# Changing a nanobody against a TusA family sulfurtransferase

The target was a TusA family sulfurtransferase from Hyphomicrobiales, possibly just one domain of it. The site combined an acidic loop and strand with a nearby helix end and hydrophobic side chains.

Target sequence: MKNNRTDFAETASEIDLRGLRCPMPVLRTQKYLKTLRAGDRLAVLADDPLAAIDIANLCREEGHLLIESRSRGEETGFLIEVGKDS

Starting nanobody: QVQLVESGGSLVQPGGSLRLSCAASGRTSSPWVVGWFRQAPGKEREFVAAIIGSRGITNYADSAKGRFTLSRDNTKNTVYLQMNSLKPDDTAVYYCAATNKLGDVDIEENYKYWGQGTQVTVSS

Computed backbone of the complex, before any changes:
Amino acid sequence: MKNNRTDFAETASEIDLRGLRCPMPVLRTQKYLKTLRAGDRLAVLADDPLAAIDIANLCREEGHLLIESRSRGEETGFLIEVGKDS
Amino acid sequence: QVQLVESGGSLVQPGGSLRLSCAASGRTSSPWVVGWFRQAPGKEREFVAAIIGSRGITNYADSAKGRFTLSRDNTKNTVYLQMNSLKPDDTAVYYCAATNKLGDVDIEENYKYWGQGTQVTVSS
């Protein structure tokens, strides 16, 4: 039975980018996606309101799948699956 | 939960080589980052090297660059630290550690799981 935790981190690697402002969350996300193989997952935590737009654009441009985003107050978590062509 | 067991620590002469192993076991997914730290007598624990992500990108402390090499055998879930050209200053207990956090791999507080350590002594 899974415990009541709902964050993405149990099934993916993660980075915590809270406190960073555009463009740093997307640049760091791009950097760490490059350490992963196709099919691996990365959870990103950010609190910059522009992060959602920037990360969605990154995933589209580089062929990653943005599986889910969850907002909790001013924080947003992003679950990304690395695409085959990255 | 992930359990880490270091092995391979020994007494060696200056200029010698050792290979340390960090074997991971547990019921969850393999760790995304495995790092090596060391603590010499009377000193704070310091970062040595880390292997990052499924692609295995390596990051070395300045004191390790050019002498130490990390590698990973995914079939054995084991990370190896090859240490060459050993110096007396490398004498320490070496710890492996693991985390699923990809950033700031030289920050020991980011590591969730720790081994018990293996002693490396470099002396004539």

Numbering runs sequentially along each chain, with no antibody scheme. The structures and every shift in binding were computed, and none was checked by measurement. Each design was built on and compared with the best so far, called the template. Changes were always in the nanobody.

## 1. R55Q and K112N

R55 in CDR2 lay against target T35, L36 and R37 and hydrogen-bonded to the target backbone, while K112 in CDR3 had no lasting contact. The double mutant was predicted to be strongly affinity-reducing. It could not be placed reliably on the target. Losing the long arginine was the likelier cause, though neither change was tested alone.

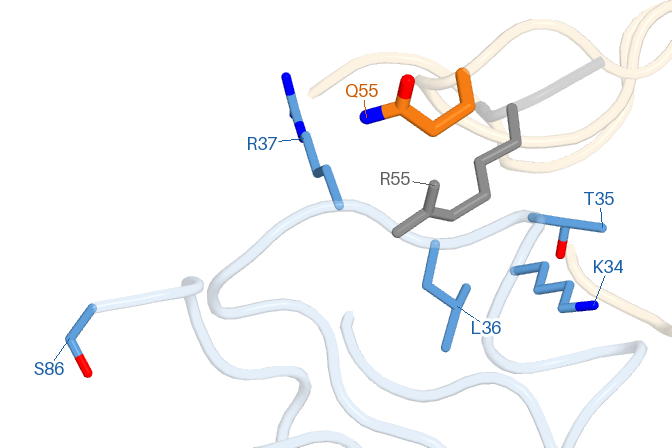
R55Q near target K34, T35, L36 and R37, with the old side chain gray, the new one orange and target residues blue. In every panel, a dashed line is a polar contact in that particular model; a bond that most other predictions lack is treated as absent in the text.

## 2. G103R

G103 in CDR3 only grazed target I15 and Y32. The change was predicted to make the nanobody bind worse. Arginine hydrogen-bonded to the backbone of target D16 and rested on L17 and Y32, but nanobody W32 lost contact with target D40. Fitting in such a long side chain may have shifted the rest of the interface.

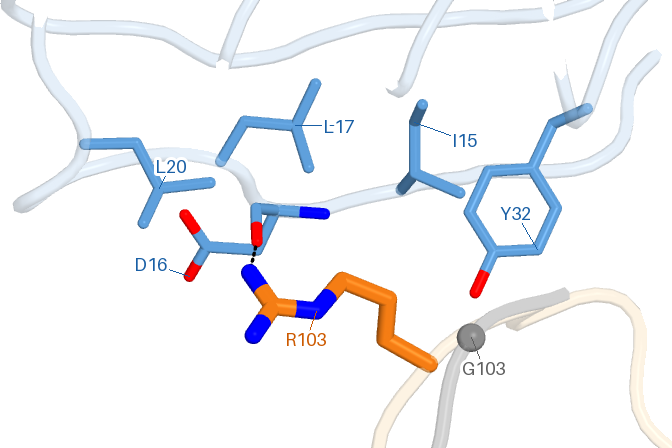
G103R beside target I15, D16, L17 and Y32.

## 3. W32L

W32 in CDR1 covered target A12, S13, L36 and D40. The W32L variant showed far poorer predicted binding. No dependable binding mode emerged, perhaps because leucine could not fill the space of the broad indole ring.

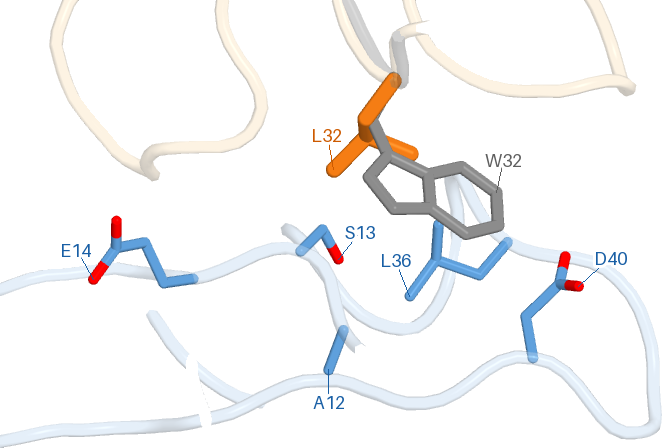
W32L, superimposed on the template's pose, with target A12, S13, L36 and D40.

## 4. N100L

N100 in CDR3 hydrogen-bonded to target E14 and the backbone of A12. This mutant was classed as sharply affinity-reducing in the prediction. Its position on the target became uncertain. A leucine side chain cannot form hydrogen bonds, so it probably suited this polar, acidic stretch badly.

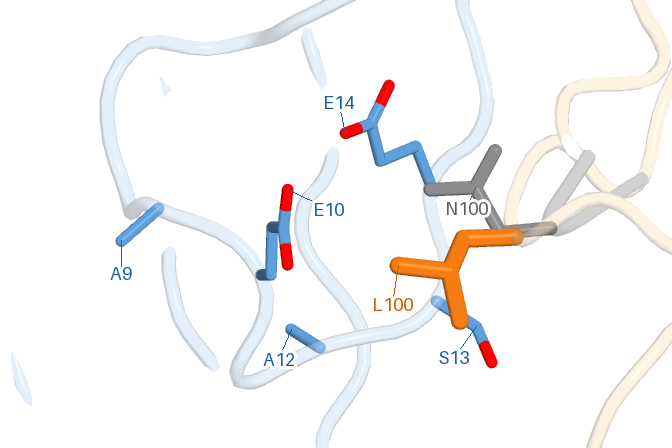
N100L near target E10, A12, S13 and E14.

## 5. G53T and S54I

In CDR2, G53 brushed target T35 and L36, while S54 hydrogen-bonded with target T35, R37 and D40. Together, the changes were expected to make binding much worse. No convincing complex was modelled. Two branched side chains may have crowded the turn, and isoleucine lacked serine's hydroxyl, but their effects could not be separated.

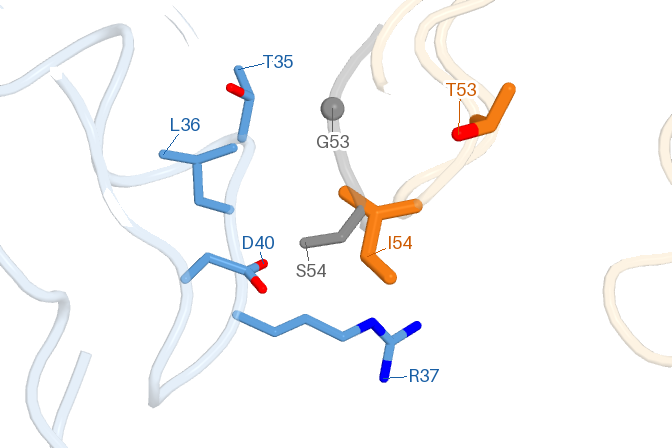
G53T and S54I beside target T35, L36, R37 and D40.

## 6. W32Y

Tyrosine replaced the CDR1 tryptophan that lay over target A12, S13, L36 and D40. The variant showed much poorer computed binding. As with leucine, the docking was unreliable. An aromatic ring alone was apparently insufficient, suggesting that tryptophan's size and shape mattered.

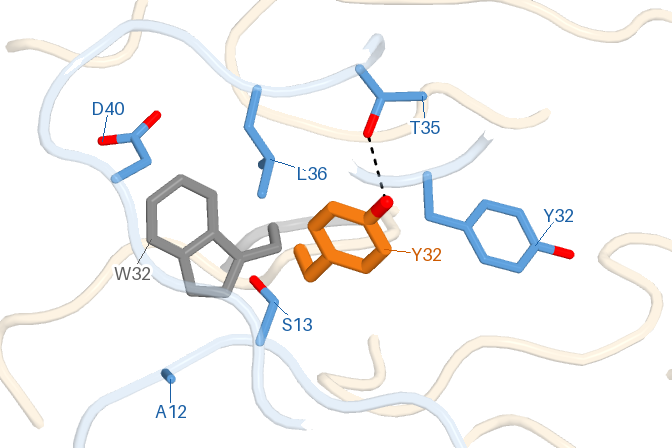
W32Y with target A12, S13, L36 and D40.

## 7. P31A

P31 in CDR1 made no persistent contact with the target. The prediction classed this mutant as strongly affinity-enhancing. A31 hydrogen-bonded to target S13 through its backbone and touched D40, while nanobody W32 gave up its contacts with both. Proline has no backbone NH and restricts loop shape, so removing it plausibly freed a donor and let CDR1 settle. P31A joined the template.

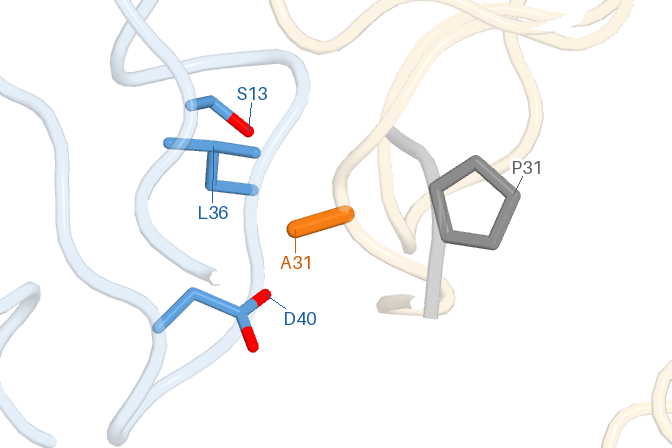
P31A, with the two designs superimposed, near target S13, L36 and D40.

## 8. R27K and I52P

R27 in CDR1 just reached target E10, and I52 in CDR2 rested on target T35. The pair was predicted to make the nanobody bind far worse. K27 formed a salt bridge with target E10, but P52 had no stable contact, and nanobody I57 also left T35. Proline may have distorted CDR2, although it was not tested alone.

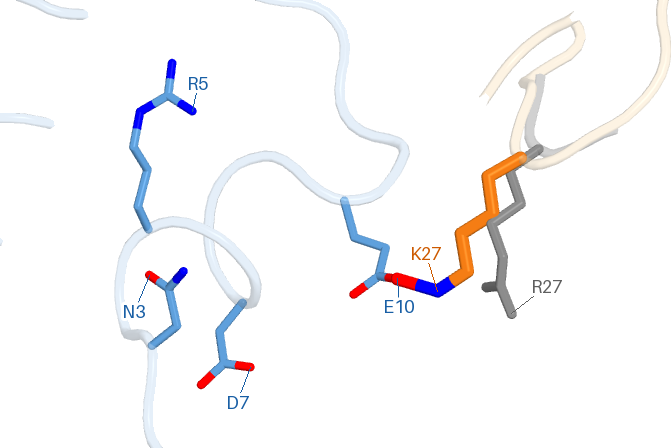
R27K near target N3, R5, D7 and E10.

## 9. R55W

In this template, R55 lay along target T35, L36 and R37, hydrogen-bonded to the backbone there and formed a salt bridge with D85. The R55W variant showed far poorer modelled binding, with no trustworthy placement. Like the earlier glutamine, tryptophan lacked arginine's charge and flexible reach, which may have mattered more than repulsion from target R37.

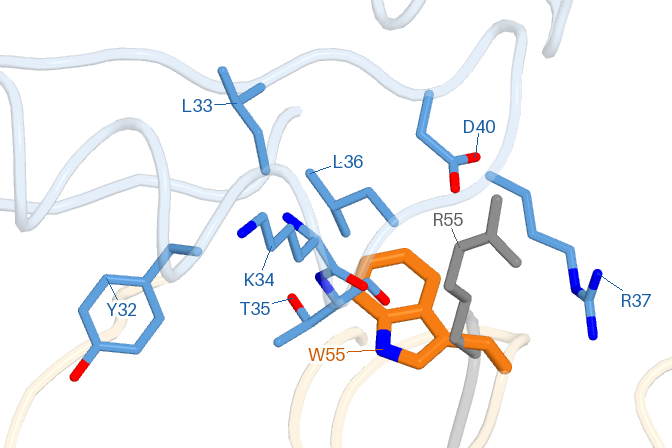
R55W, overlaid on the template's pose, with target K34, T35, L36 and R37.

## 10. K112R

K112 had by now formed a salt bridge with target E14. The mutant was predicted to be roughly affinity-neutral. Arginine made no steady contact, which suggested that the bridge contributed little. The template kept lysine.

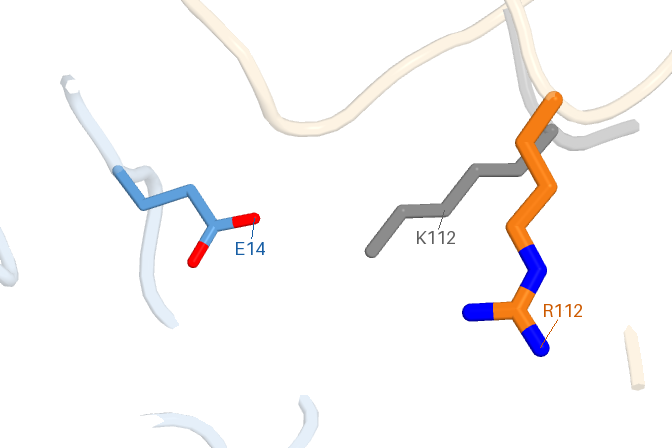
K112R and target E14.

## 11. I52H

I52 sat against target T35 at the end of the helix. Histidine was computed to make binding much worse. It did not hold that contact, and nanobody A31 lost its contact with target D40. Together with the proline design, this suggested that T35 was best covered by a branched, nonpolar side chain.

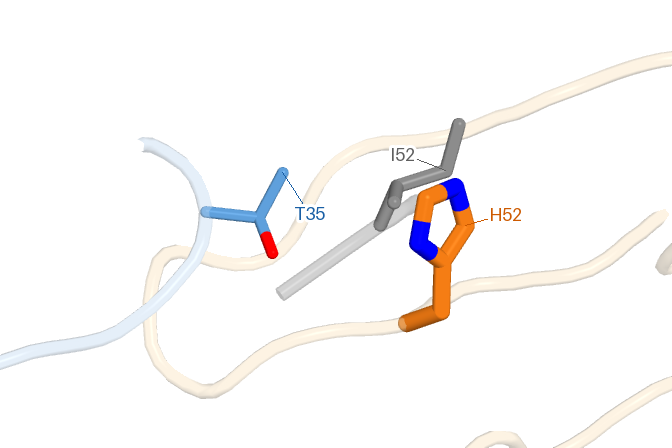
I52H and target T35.

## 12. S54W and G103W

S54 hydrogen-bonded with target T35, R37 and D40, whereas G103 only skimmed target I15 and Y32. The double variant showed far poorer predicted binding. Its arrangement on the target was left unresolved. Large rings replaced tiny residues in two loops, and either could have obstructed the fit.

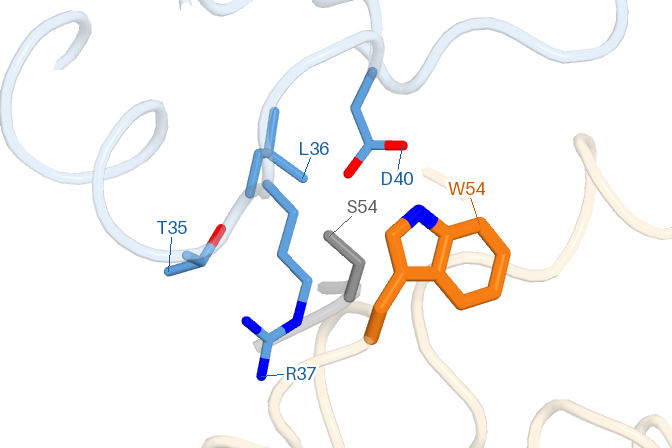
S54W, superimposed on the template's pose, with target T35, L36, R37 and D40.

## 13. S54T

This change added a methyl group to the serine bonded to target T35, R37 and D40. The mutant came out as affinity-reducing in the prediction. Threonine kept most of the hydrogen bonds, including that to D40, but lost the one from its own backbone to R37. Nanobody A31 also left target D40. Even a little extra bulk seemed to disturb this turn.

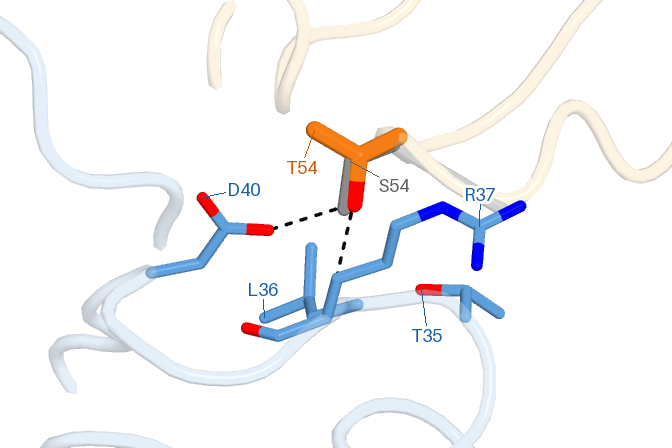
S54T beside target T35, R37 and D40.

## 14. N100R and K101R

Both CDR3 residues touched target E14, and N100 also hydrogen-bonded to the backbone of A12 and E14. The changes were predicted to make the nanobody bind better. R100 kept those bonds, reached the backbone of target A9 and formed a salt bridge with E14, while R101 only brushed E14 and D16. Arginine's charge and reach probably suited this acidic edge, though neither change was isolated. Both entered the template.

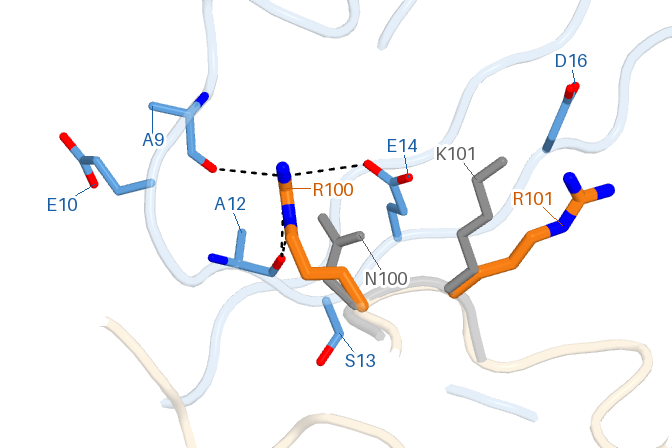
N100R and K101R near target A9, A12, E14 and D16.

## 15. G103N

G103 still had only glancing contact with target I15 and Y32. The G103N variant showed better predicted binding. Asparagine nestled against both and hydrogen-bonded to the backbone of target D16, while nanobody R101 gained a salt bridge with D16. Arginine had made that backbone bond too, in an earlier template, so the advantage probably lay in asparagine's compact fit against I15. G103N was carried forward.

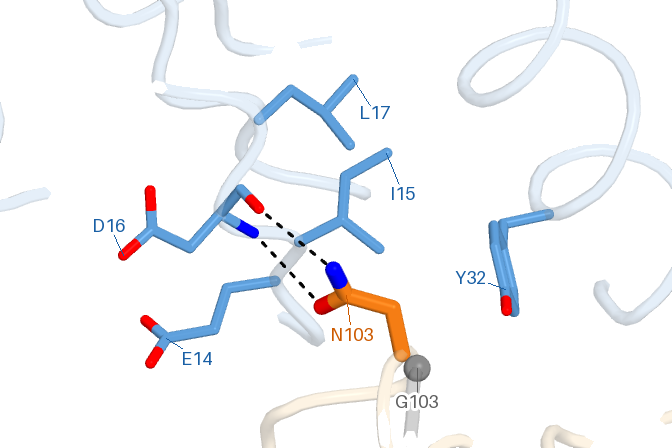
G103N with target I15, D16 and Y32.

## 16. S54W

Tryptophan, this time alone, replaced the serine bonded to target T35, R37 and D40. The computed classification was affinity-reducing. W54 kept the backbone bond with T35 and leaned on R37, but lost the hydrogen bonds with R37 and D40. Nanobody I52 left target T35, and R55 shifted from target L36 toward the K34 backbone. The ring apparently displaced CDR2.

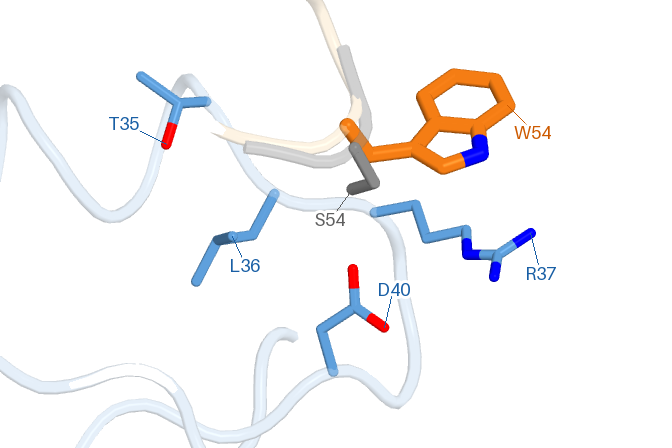
S54W near target T35, L36, R37 and D40.

## 17. L102W

L102 in CDR3 sat among target S13, I15, Y32, L36 and L42, pairing its backbone with E14. The change was expected to make binding far worse. Tryptophan kept these contacts and added a hydrogen bond to S13, and its CDR3 neighbors gained contacts too. However, nanobody I52 left target T35, S54 lost a bond to R37, and R100 no longer rested on E10. An oversized ring may have levered the nanobody out of position.

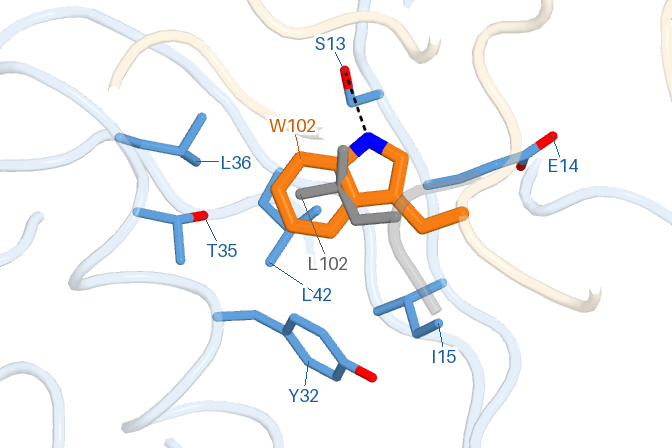
L102W among target S13, I15, Y32, L36 and L42.

## 18. L102W and N103T

L102 filled the hydrophobic patch around target I15, L36 and L42, while N103 touched I15 and Y32 and bonded to the D16 backbone. This variant showed much poorer predicted binding, and no credible complex was obtained. L102W had already fared badly alone, so threonine's own effect remained unclear.

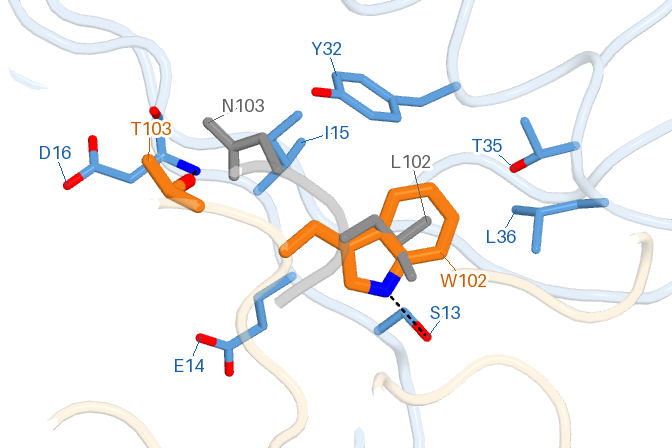
L102W and N103T with target I15, D16, Y32 and L36.

## 19. S54K and R100K

S54 bonded with target T35, R37 and D40. R100 now lay along target E10, T11 and E14, with a salt bridge to E14. The double mutant was predicted to be strongly affinity-reducing. K54 gained a salt bridge with D40 but lost the hydrogen bonds with R37, while K100 lost the E14 bridge. Nanobody R55 and L102 both left target L36. Either lysine could have been responsible.

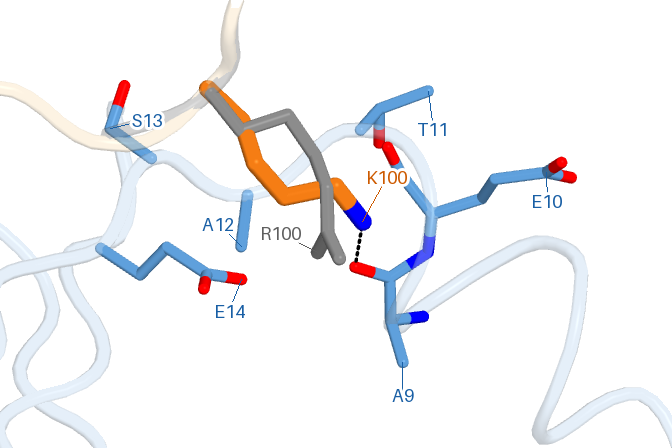
R100K near target E10, T11 and E14.

## What the predictions favor

The best design carried P31A, N100R, K101R and G103N, and its predicted binding was far better than that of the start, with a confidently modelled interface.

Final nanobody: QVQLVESGGSLVQPGGSLRLSCAASGRTSSAWVVGWFRQAPGKEREFVAAIIGSRGITNYADSAKGRFTLSRDNTKNTVYLQMNSLKPDDTAVYYCAATRRLNDVDIEENYKYWGQGTQVTVSS

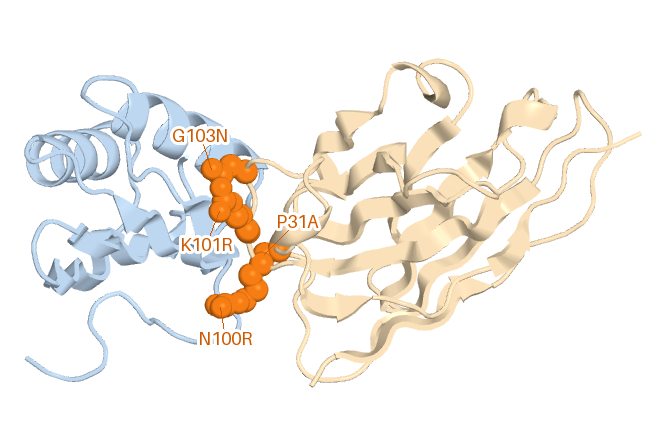
The whole final complex, with the target pale blue, the nanobody pale orange and side chains that differ from the start as orange spheres.

In CDR3, the predictions favored backbone pairing with target E14, and arginines at 100 and 101, introduced together, facing target E14 and D16. Leucine at 102 suited the patch of target I15, Y32, L36 and L42, with a compact, polar asparagine beside it at 103.

In CDR2, they favored isoleucine at 52 over target T35, a small serine at 54 bonding with target R37 and D40, and a long arginine at 55. In CDR1, they favored alanine at 31, with its backbone free to bond to target S13, and tryptophan at 32, which ended up against target T11.

The things to avoid were proline at 31, smaller residues at 32, leucine at 100, arginine at 103 and extra bulk at 54 or 102. New contacts tended not to help predicted binding when they came at the expense of the CDR2 hold on target T35 and R37.